# Shaping a minibinder against a Streptomyces DUF4333 protein

The target is a DUF4333 domain-containing protein from Streptomyces, possibly a single domain of it: MLEADASPAAGAAFSEQLEYELRGRTLKMAGAPGATTATCPDGLESSKGTTTTCSVTYDGLKVEWTVRIGDNAAWSDQYVQYEATPNSGILTRDGVARLLYGNYSTMDYALCNDIPAAALVPLNTESKYRCEIVFPGKQPTGYASPVRATEAGPRAA

The starting design is a minibinder of 85 residues: GKTVLSKELEELLEETKEVFKRNGYEVELIDMGDGKFIVVISPIEENSPNGKTLIKKIRSLDELEKFLKFILKLMLEKEKKNKKQ

Backbone model:
């Protein structure tokens, strides 16, 4: 389970809570441990209809999240709906390794083109990174399938 | 839970990493728990032509040791061959 460190204190400002949430969502997207930071605009209000951009980094790579504030419970600022959409996906070498390990129980190894430790890629679509799963007793055939970044982590094809 | 490696296996891992590193490759060990691992071998230089990332599934400490010994031997033999004039 990948979690951002240093969860905010009870009663923390809405912006601090949002920053923590977006760090966690960015970690989930990366699928591997890494250092995150997040910055939302100062004075961000939890008012319905507010649209803003928060910047989150993962190991120095920057993802911008467009945030729209929705309804809250009329009695509390603590329970605010929001929608957030990142401008980019993140693929990580470790995240891909963990994905393939989990997806292919009988895999002997996977052979991929060069995957950097972390890269920004288009979200929810095929990246330029492709992997071939090789099973015991077999040789690689050269047919590799792309991996994708999603908000839930890397996915195969 | 992190798996504790024997001193001998830690030394083998470090030697393997050093030998691969001087030959342009990074070796990383990911602990998946319950004595299971992933070994990832990739070029250090980004955008290396024909460079590949290998992701090896390891099912036990015994398999880890055998695999590391195997790839270490292959790389040392490659180094010896490359010194040939």
């Amino acid at each position: 389970m990948l979690e951002a460190d240093a969860s905010p204190a009870a009663g923390a400002a809405f912006s601090e809570q949002l920053e923590y949430e977006l760090r966690g969502r960015t970690l989930k997207m990366a699928g591997a441990p890494g250092a995150t930071t997040a910055t939302c605009p100062d004075g961000l209000e939890s008012s319905k209809g507010t649209t803003t951009t928060c910047s989150v980094t993962y190991d120095g790579l920057k993802v911008e999240w467009t945030v729209r504030i929705g309804d809250n419970a009329a009695w509390s600022d603590q329970y605010v709906q929001y929608e957030a959409t990142p401008n980019s996906g993140i693929l990580t070498r470790d995240g891909v390794a963990r994905l393939l390990y989990g997806n292919y129980s009988t895999m002997d190894y996977a052979l991929c083109n060069d995957i950097p430790a972390a890269a920004l890629v288009p979200l929810n679509t095929e990246s330029k990174y492709r992997c071939e799963i090789v099973f015991p007793g077999k040789q690689p055939t050269g047919y590799a399938s792309p991996v994708r970044a999603t908000e839930a982590g890397p996915r195969a094809a | 839970g992190k798996t504790v490696l024997s001193k001998e296996l830690e030394e083998l891992l470090e030697e393997t990493k050093e030998v691969f590193k001087r030959n342009g490759y990074e070796v990383e060990l990911i602990d998946m728990g319950d004595g299971k691992f992933i070994v990832v071998i990739s070029p250090i230089e980004e955008n290396s032509p024909n460079g590949k990332t290998l992701i090896k599934k390891i099912r036990s400490l015994d398999e880890l040791e055998k695999f590391l010994k195997f790839i270490l031997k292959l790389m040392l033999e490659k180094e010896k061959k490359n010194k040939k004039q």

The site on the target combines a helix (R93 to Y101), a strand (D108 to N113) and the loops flanking that strand. The binder's third strand pairs with the target's through backbone hydrogen bonds, while side chains from the binder's sheet face the helix.

All structures here are computed, and each statement about binding comes from a prediction, with nothing measured. Every variant is compared with the reference, the best design up to that point, which is initially the starting design.

## V40D

What happens when aspartate replaces valine in the binder's second strand?

Result: Predicted affinity falls sharply. Both side chains lie against target R93, but the aspartate makes no salt bridge with it, and binder K56 loses its packing with target Y109. The likely cost is shielding a charge from water without compensation, while giving up a residue well suited to strands.

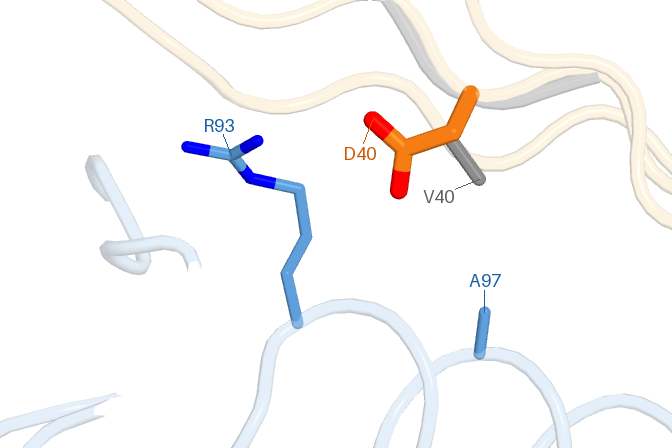
V40D beside target R93 and A97, with the old side chain gray, the new one orange and target residues blue. Dashes in these pictures mark polar contacts in a single prediction; the text goes by what most predictions agree on, which may be fewer bonds.

## M32S

How does serine fare in place of methionine in the loop after the binder's first strand?

Result: Predicted binding is much weaker. Serine still reaches target Y101, as methionine does, but binder T53 no longer rests against target R93. A short polar side chain probably covers the aromatic ring far less well than a long nonpolar one.

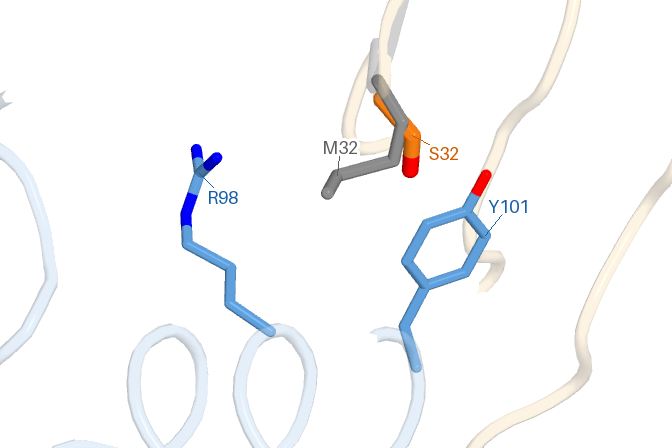
M32S with target R98 and Y101.

## M32L

What about leucine at the same position?

Result: The mutation is computed to be unfavorable, though less so than serine. Leucine keeps the contact with target Y101, while binder T53 and K56 lose their packing with target R93 and Y109, respectively. Nonpolar character seems to help, but a branched side chain may lack methionine's reach and flexibility.

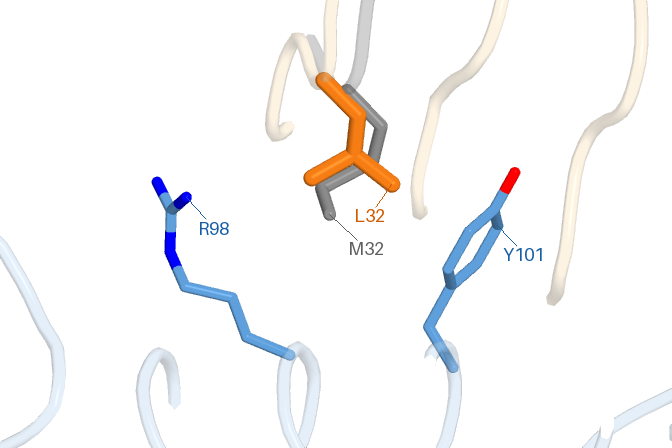
M32L with target R98 and Y101.

## K52Q

Does it matter if lysine becomes glutamine at the start of the binder's third strand?

Result: K52Q is expected to enhance affinity, and this variant becomes the reference. Glutamine is neutral and somewhat shorter, yet it leans on target L111 just as lysine does. The contacts therefore leave the gain unexplained.

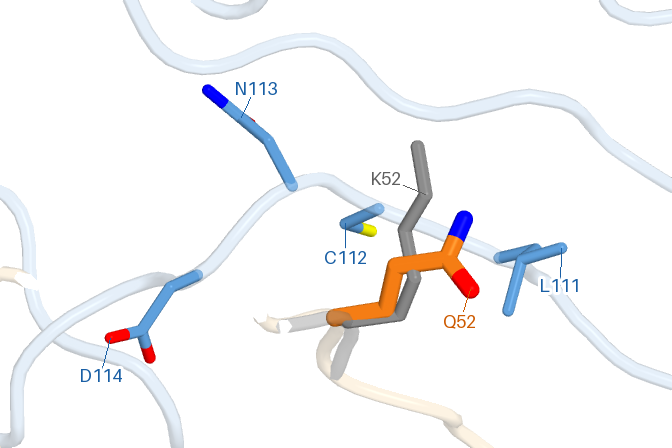
K52Q beside target L111, C112, N113 and D114.

## M32S with Q52 in place

How does serine at binder position 32 behave in this new background?

Result: Again, predicted affinity drops steeply. Serine still meets target Y101, and this time no contact disappears elsewhere. That suggests the penalty comes from the poorer fit at position 32 itself, more than from the earlier change at binder T53.

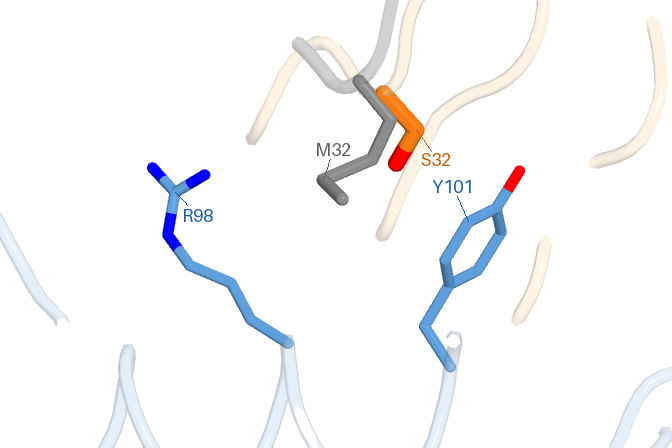
M32S, in the Q52 background, with target R98 and Y101.

## S48P

What does proline do in the loop leading into the binder's third strand?

Result: Predicted binding is essentially unchanged, so the reference stays. Proline sits against target D114, which serine only grazes. Target L111 trades binder Q52 for L54 as its partner, and binder K56 slips off target Y109. These gains and losses may simply cancel.

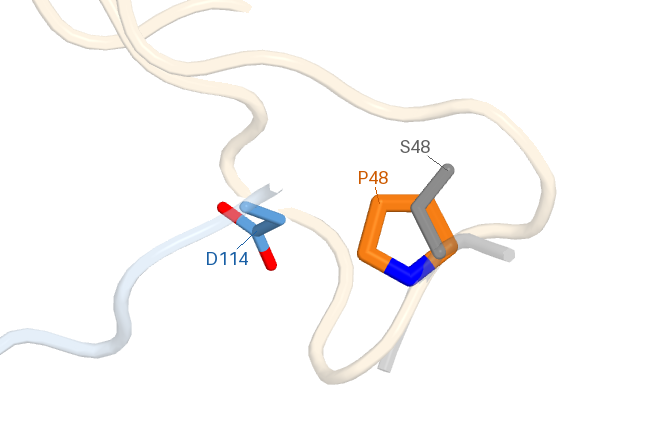
S48P next to target D114.

## K36G/P43N

What follows from glycine in the loop before the binder's second strand, together with asparagine at that strand's far end?

Result: Predicted affinity rises, and both mutations enter the reference. Position 36 has only a marginal contact with target Y101 before and after, and N43 gives up the proline's packing with target D114. The additions lie elsewhere: binder D34 now touches and hydrogen-bonds to target Y101, and binder T53 bonds to the backbone of target N113. The loops may settle more favorably, but neither mutation can be credited alone.

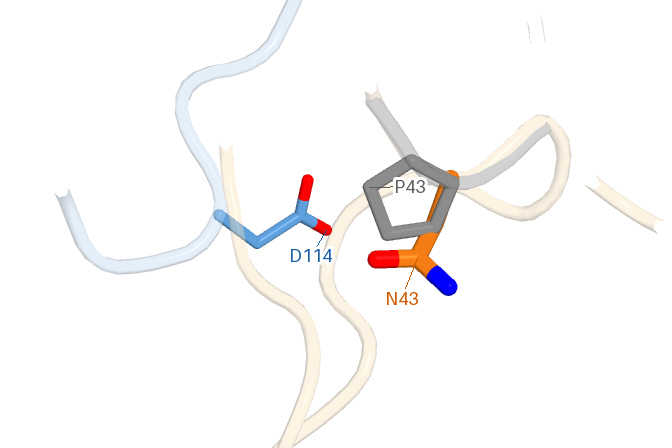
P43N next to target D114.

## L54I

Does the branching of a side chain in the binder's third strand make a difference?

Result: Predicted affinity holds level, and leucine is retained. Leucine lies against target Y109, whereas isoleucine only brushes Y109, A110 and L111. Close packing at this position appears to be dispensable.

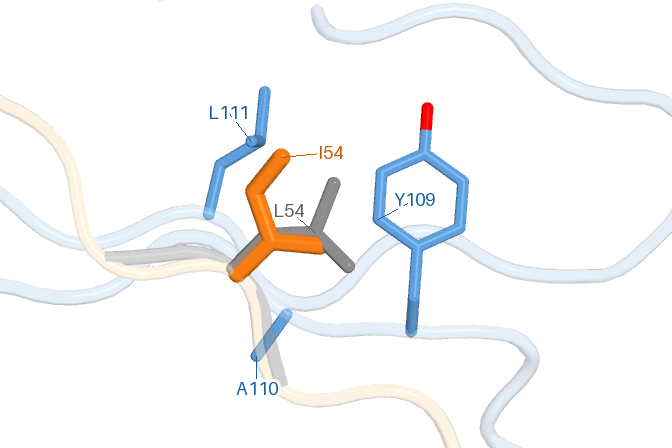
L54I facing target Y109, A110 and L111.

## E28Q/S48K

What if the binder loses an acid from its first strand and gains a lysine in a loop?

Result: The pair is computed to be neutral and is not kept. Q28 removes a negative charge from beside target D94 but finds no lasting partner, while binder E26 gains a salt bridge to target R93. The backbone hydrogen bonds from binder positions 47 and 48 to target D114 disappear, as does the bond from binder T53 to target N113. Better electrostatics might offset those losses, or both effects might be small.

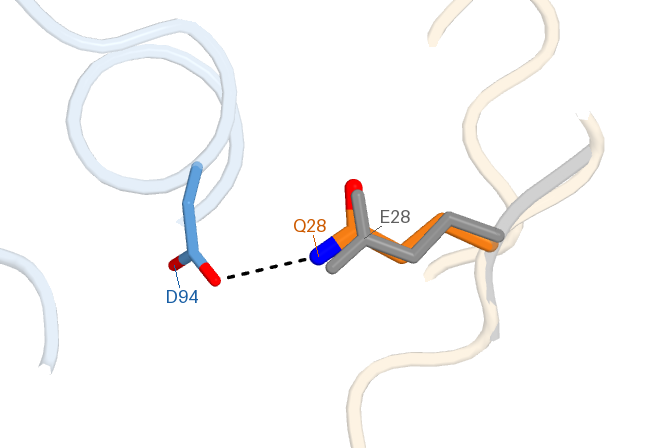
E28Q near target D94.

## E28D

And if that acid is merely shortened?

Result: There is no appreciable change in predicted binding, so E28 remains. Aspartate no longer sits close to target D94 and only skims R93. Together with the previous variant, this suggests that the apparent repulsion costs little.

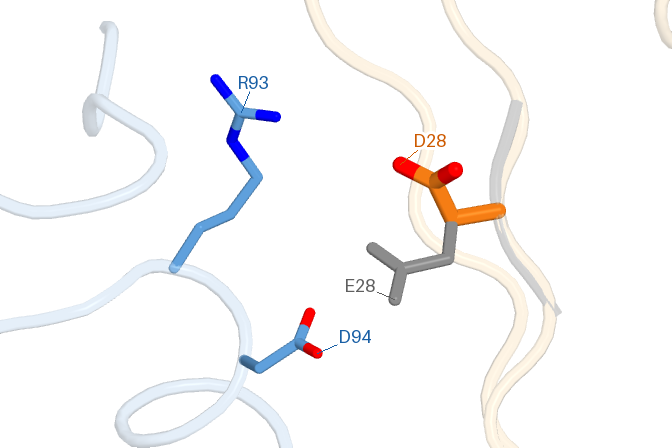
E28D near target R93 and D94.

## F37L/Q52R

How does the binder respond to leucine in its second strand and arginine in its third?

Result: Predicted affinity stays about where it is, and neither mutation is adopted. Position 37 is at the fringe of target Y101 with either side chain, and arginine preserves glutamine's contact with target L111. Since positive charge returns here without an evident penalty, charge removal alone is a doubtful explanation for K52Q.

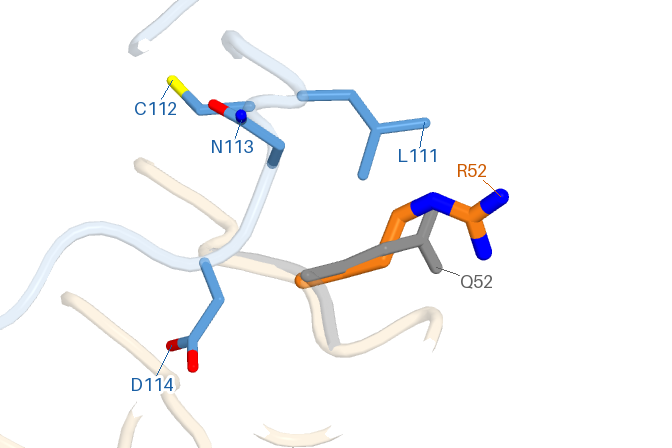
Q52R beside target L111, C112, N113 and D114.

## N47K/K56N

What comes of exchanging an asparagine in a binder loop with a lysine in the third strand?

Result: The exchange is expected to reduce affinity. N56 loses the lysine's salt bridge to target D108 and its packing with Y109, leaving only glancing contacts. Binder positions 47 and 48 also lose their backbone hydrogen bonds to target D114. Those bonds vanish in E28Q/S48K without a net cost, so K56N is the likelier cause, although it is not tested alone.

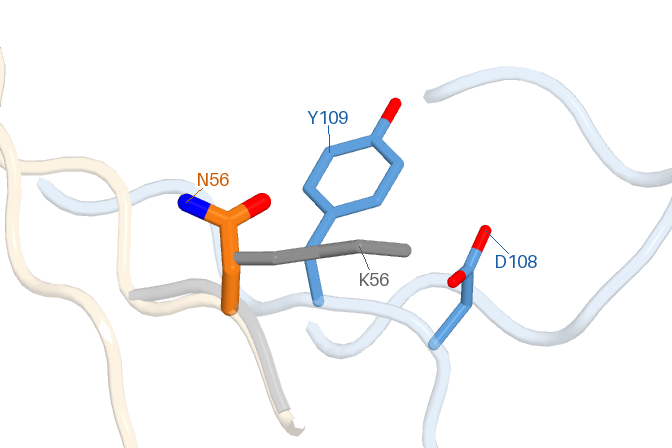
K56N facing target D108 and Y109.

## S48T/L54M

What do threonine in the same binder loop and methionine in the third strand bring?

Result: Predicted binding is neither stronger nor weaker, and the reference stands. Threonine keeps serine's backbone hydrogen bond to target D114. Methionine extends leucine's contact with target Y109 to include L111, and binder I55 picks up target V96. Extra contacts evidently need not raise predicted affinity.

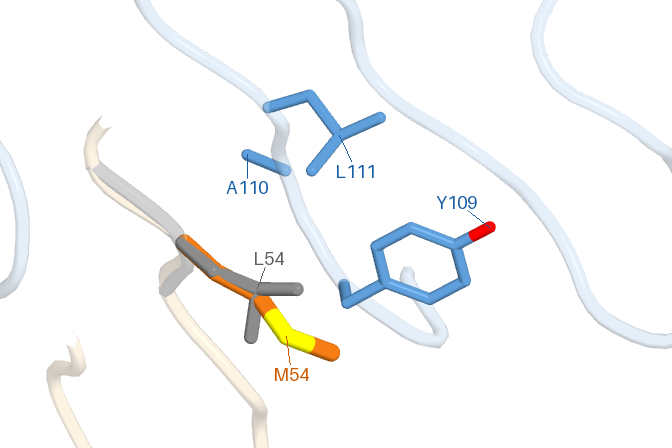
L54M facing target Y109, A110 and L111.

## R59Q

How does glutamine compare with arginine just beyond the binder's third strand?

Result: The mutation leaves predicted affinity about the same and is set aside. Arginine hydrogen-bonds to the backbone of target S105 and M107, while glutamine just brushes S105. If these bonds are exposed, water may replace them at little cost.

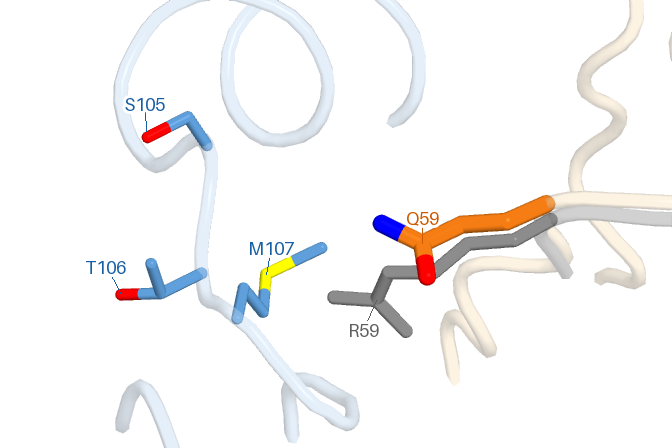
R59Q by target S105, T106 and M107.

## E46I/Q52R

What happens when a glutamate in a binder loop becomes isoleucine, alongside arginine at position 52?

Result: The combination is computed to make little difference, and the reference is kept. Isoleucine retains contact with target P116 but forfeits glutamate's salt bridge to R93 and its hydrogen bond to the A117 backbone. Binder R52 again lies along target L111. The polar contacts of E46 seem expendable, unless the arginine compensates.

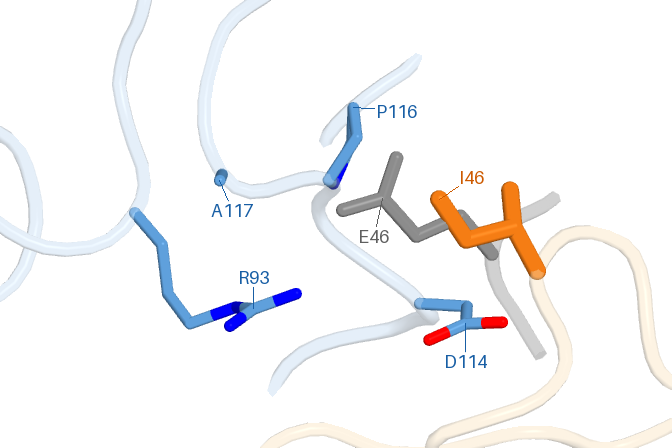
E46I among target R93, D114, P116 and A117.

## V40P/N47R

What is the effect of proline in the binder's second strand, paired with arginine in the following loop?

Result: Predicted binding is weaker. P40 still meets target R93, and R47 rests against target D114 and P116. Binder E26 and E28 gain salt bridges to R93, and binder I30 reaches target R98. However, the backbone hydrogen bonds from positions 47 and 48 to D114 are lost, along with the bond from binder T53 to target N113. Proline lacks an amide hydrogen and may distort the sheet, but the two mutations are not separated.

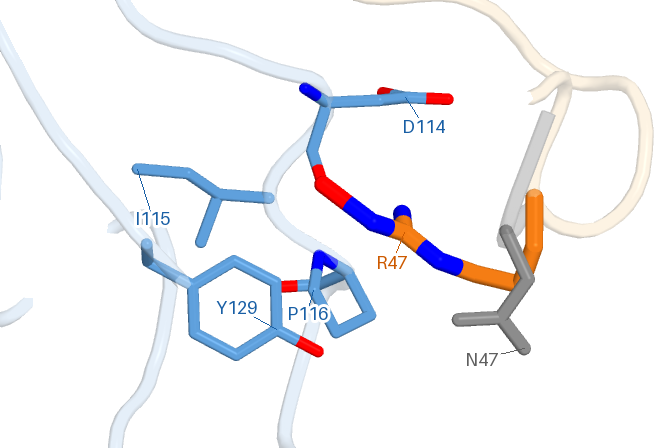
N47R among target D114, I115, P116 and Y129.

## The final design

The best design carries K36G/P43N/K52Q. Its modelled interface is confident, and its predicted binding is stronger than that of the starting design: GKTVLSKELEELLEETKEVFKRNGYEVELIDMGDGGFIVVISNIEENSPNGQTLIKKIRSLDELEKFLKFILKLMLEKEKKNKKQ

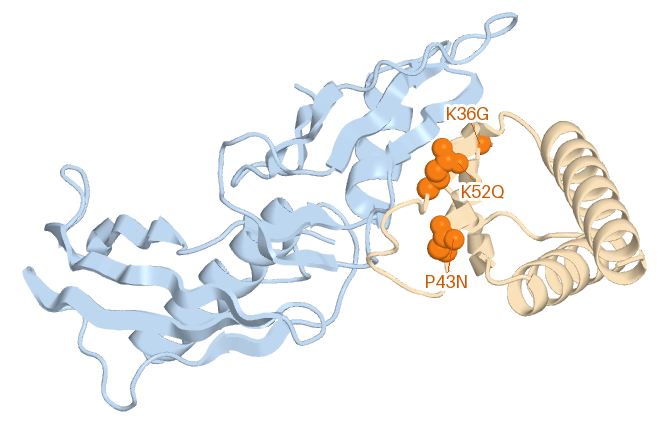
The final complex, with the target pale blue, the binder pale orange and side chains that differ from the start as orange spheres.

## What the target wants

The predictions favor a binder that extends the target's strand and covers the neighboring helix. Binder G51, T53, I55 and K57 pair backbone to backbone with target D114, C112, A110 and D108, respectively. Binder I30, I38 and I55 supply nonpolar surface against the helix, and S42 hydrogen-bonds to target R93. None of these positions is varied, so their importance is inferred from the structure.

The clearest preferences are for long, flexible, nonpolar methionine at binder position 32, over target Y101, and valine at position 40, against R93. Glutamine is favored over lysine at 52, and G36 with N43 is favored as a pair. Lysine at 56 probably helps by pairing with target D108. Positions 28, 37, 46, 48, 54 and 59 tolerate the substitutions tried, some only tested in pairs.

The predictions argue against serine or leucine at 32, aspartate at 40 and, less certainly, proline at 40 or asparagine at 56. Against this target, preserving the fit along the helix appears to matter more than adding contacts at the edges.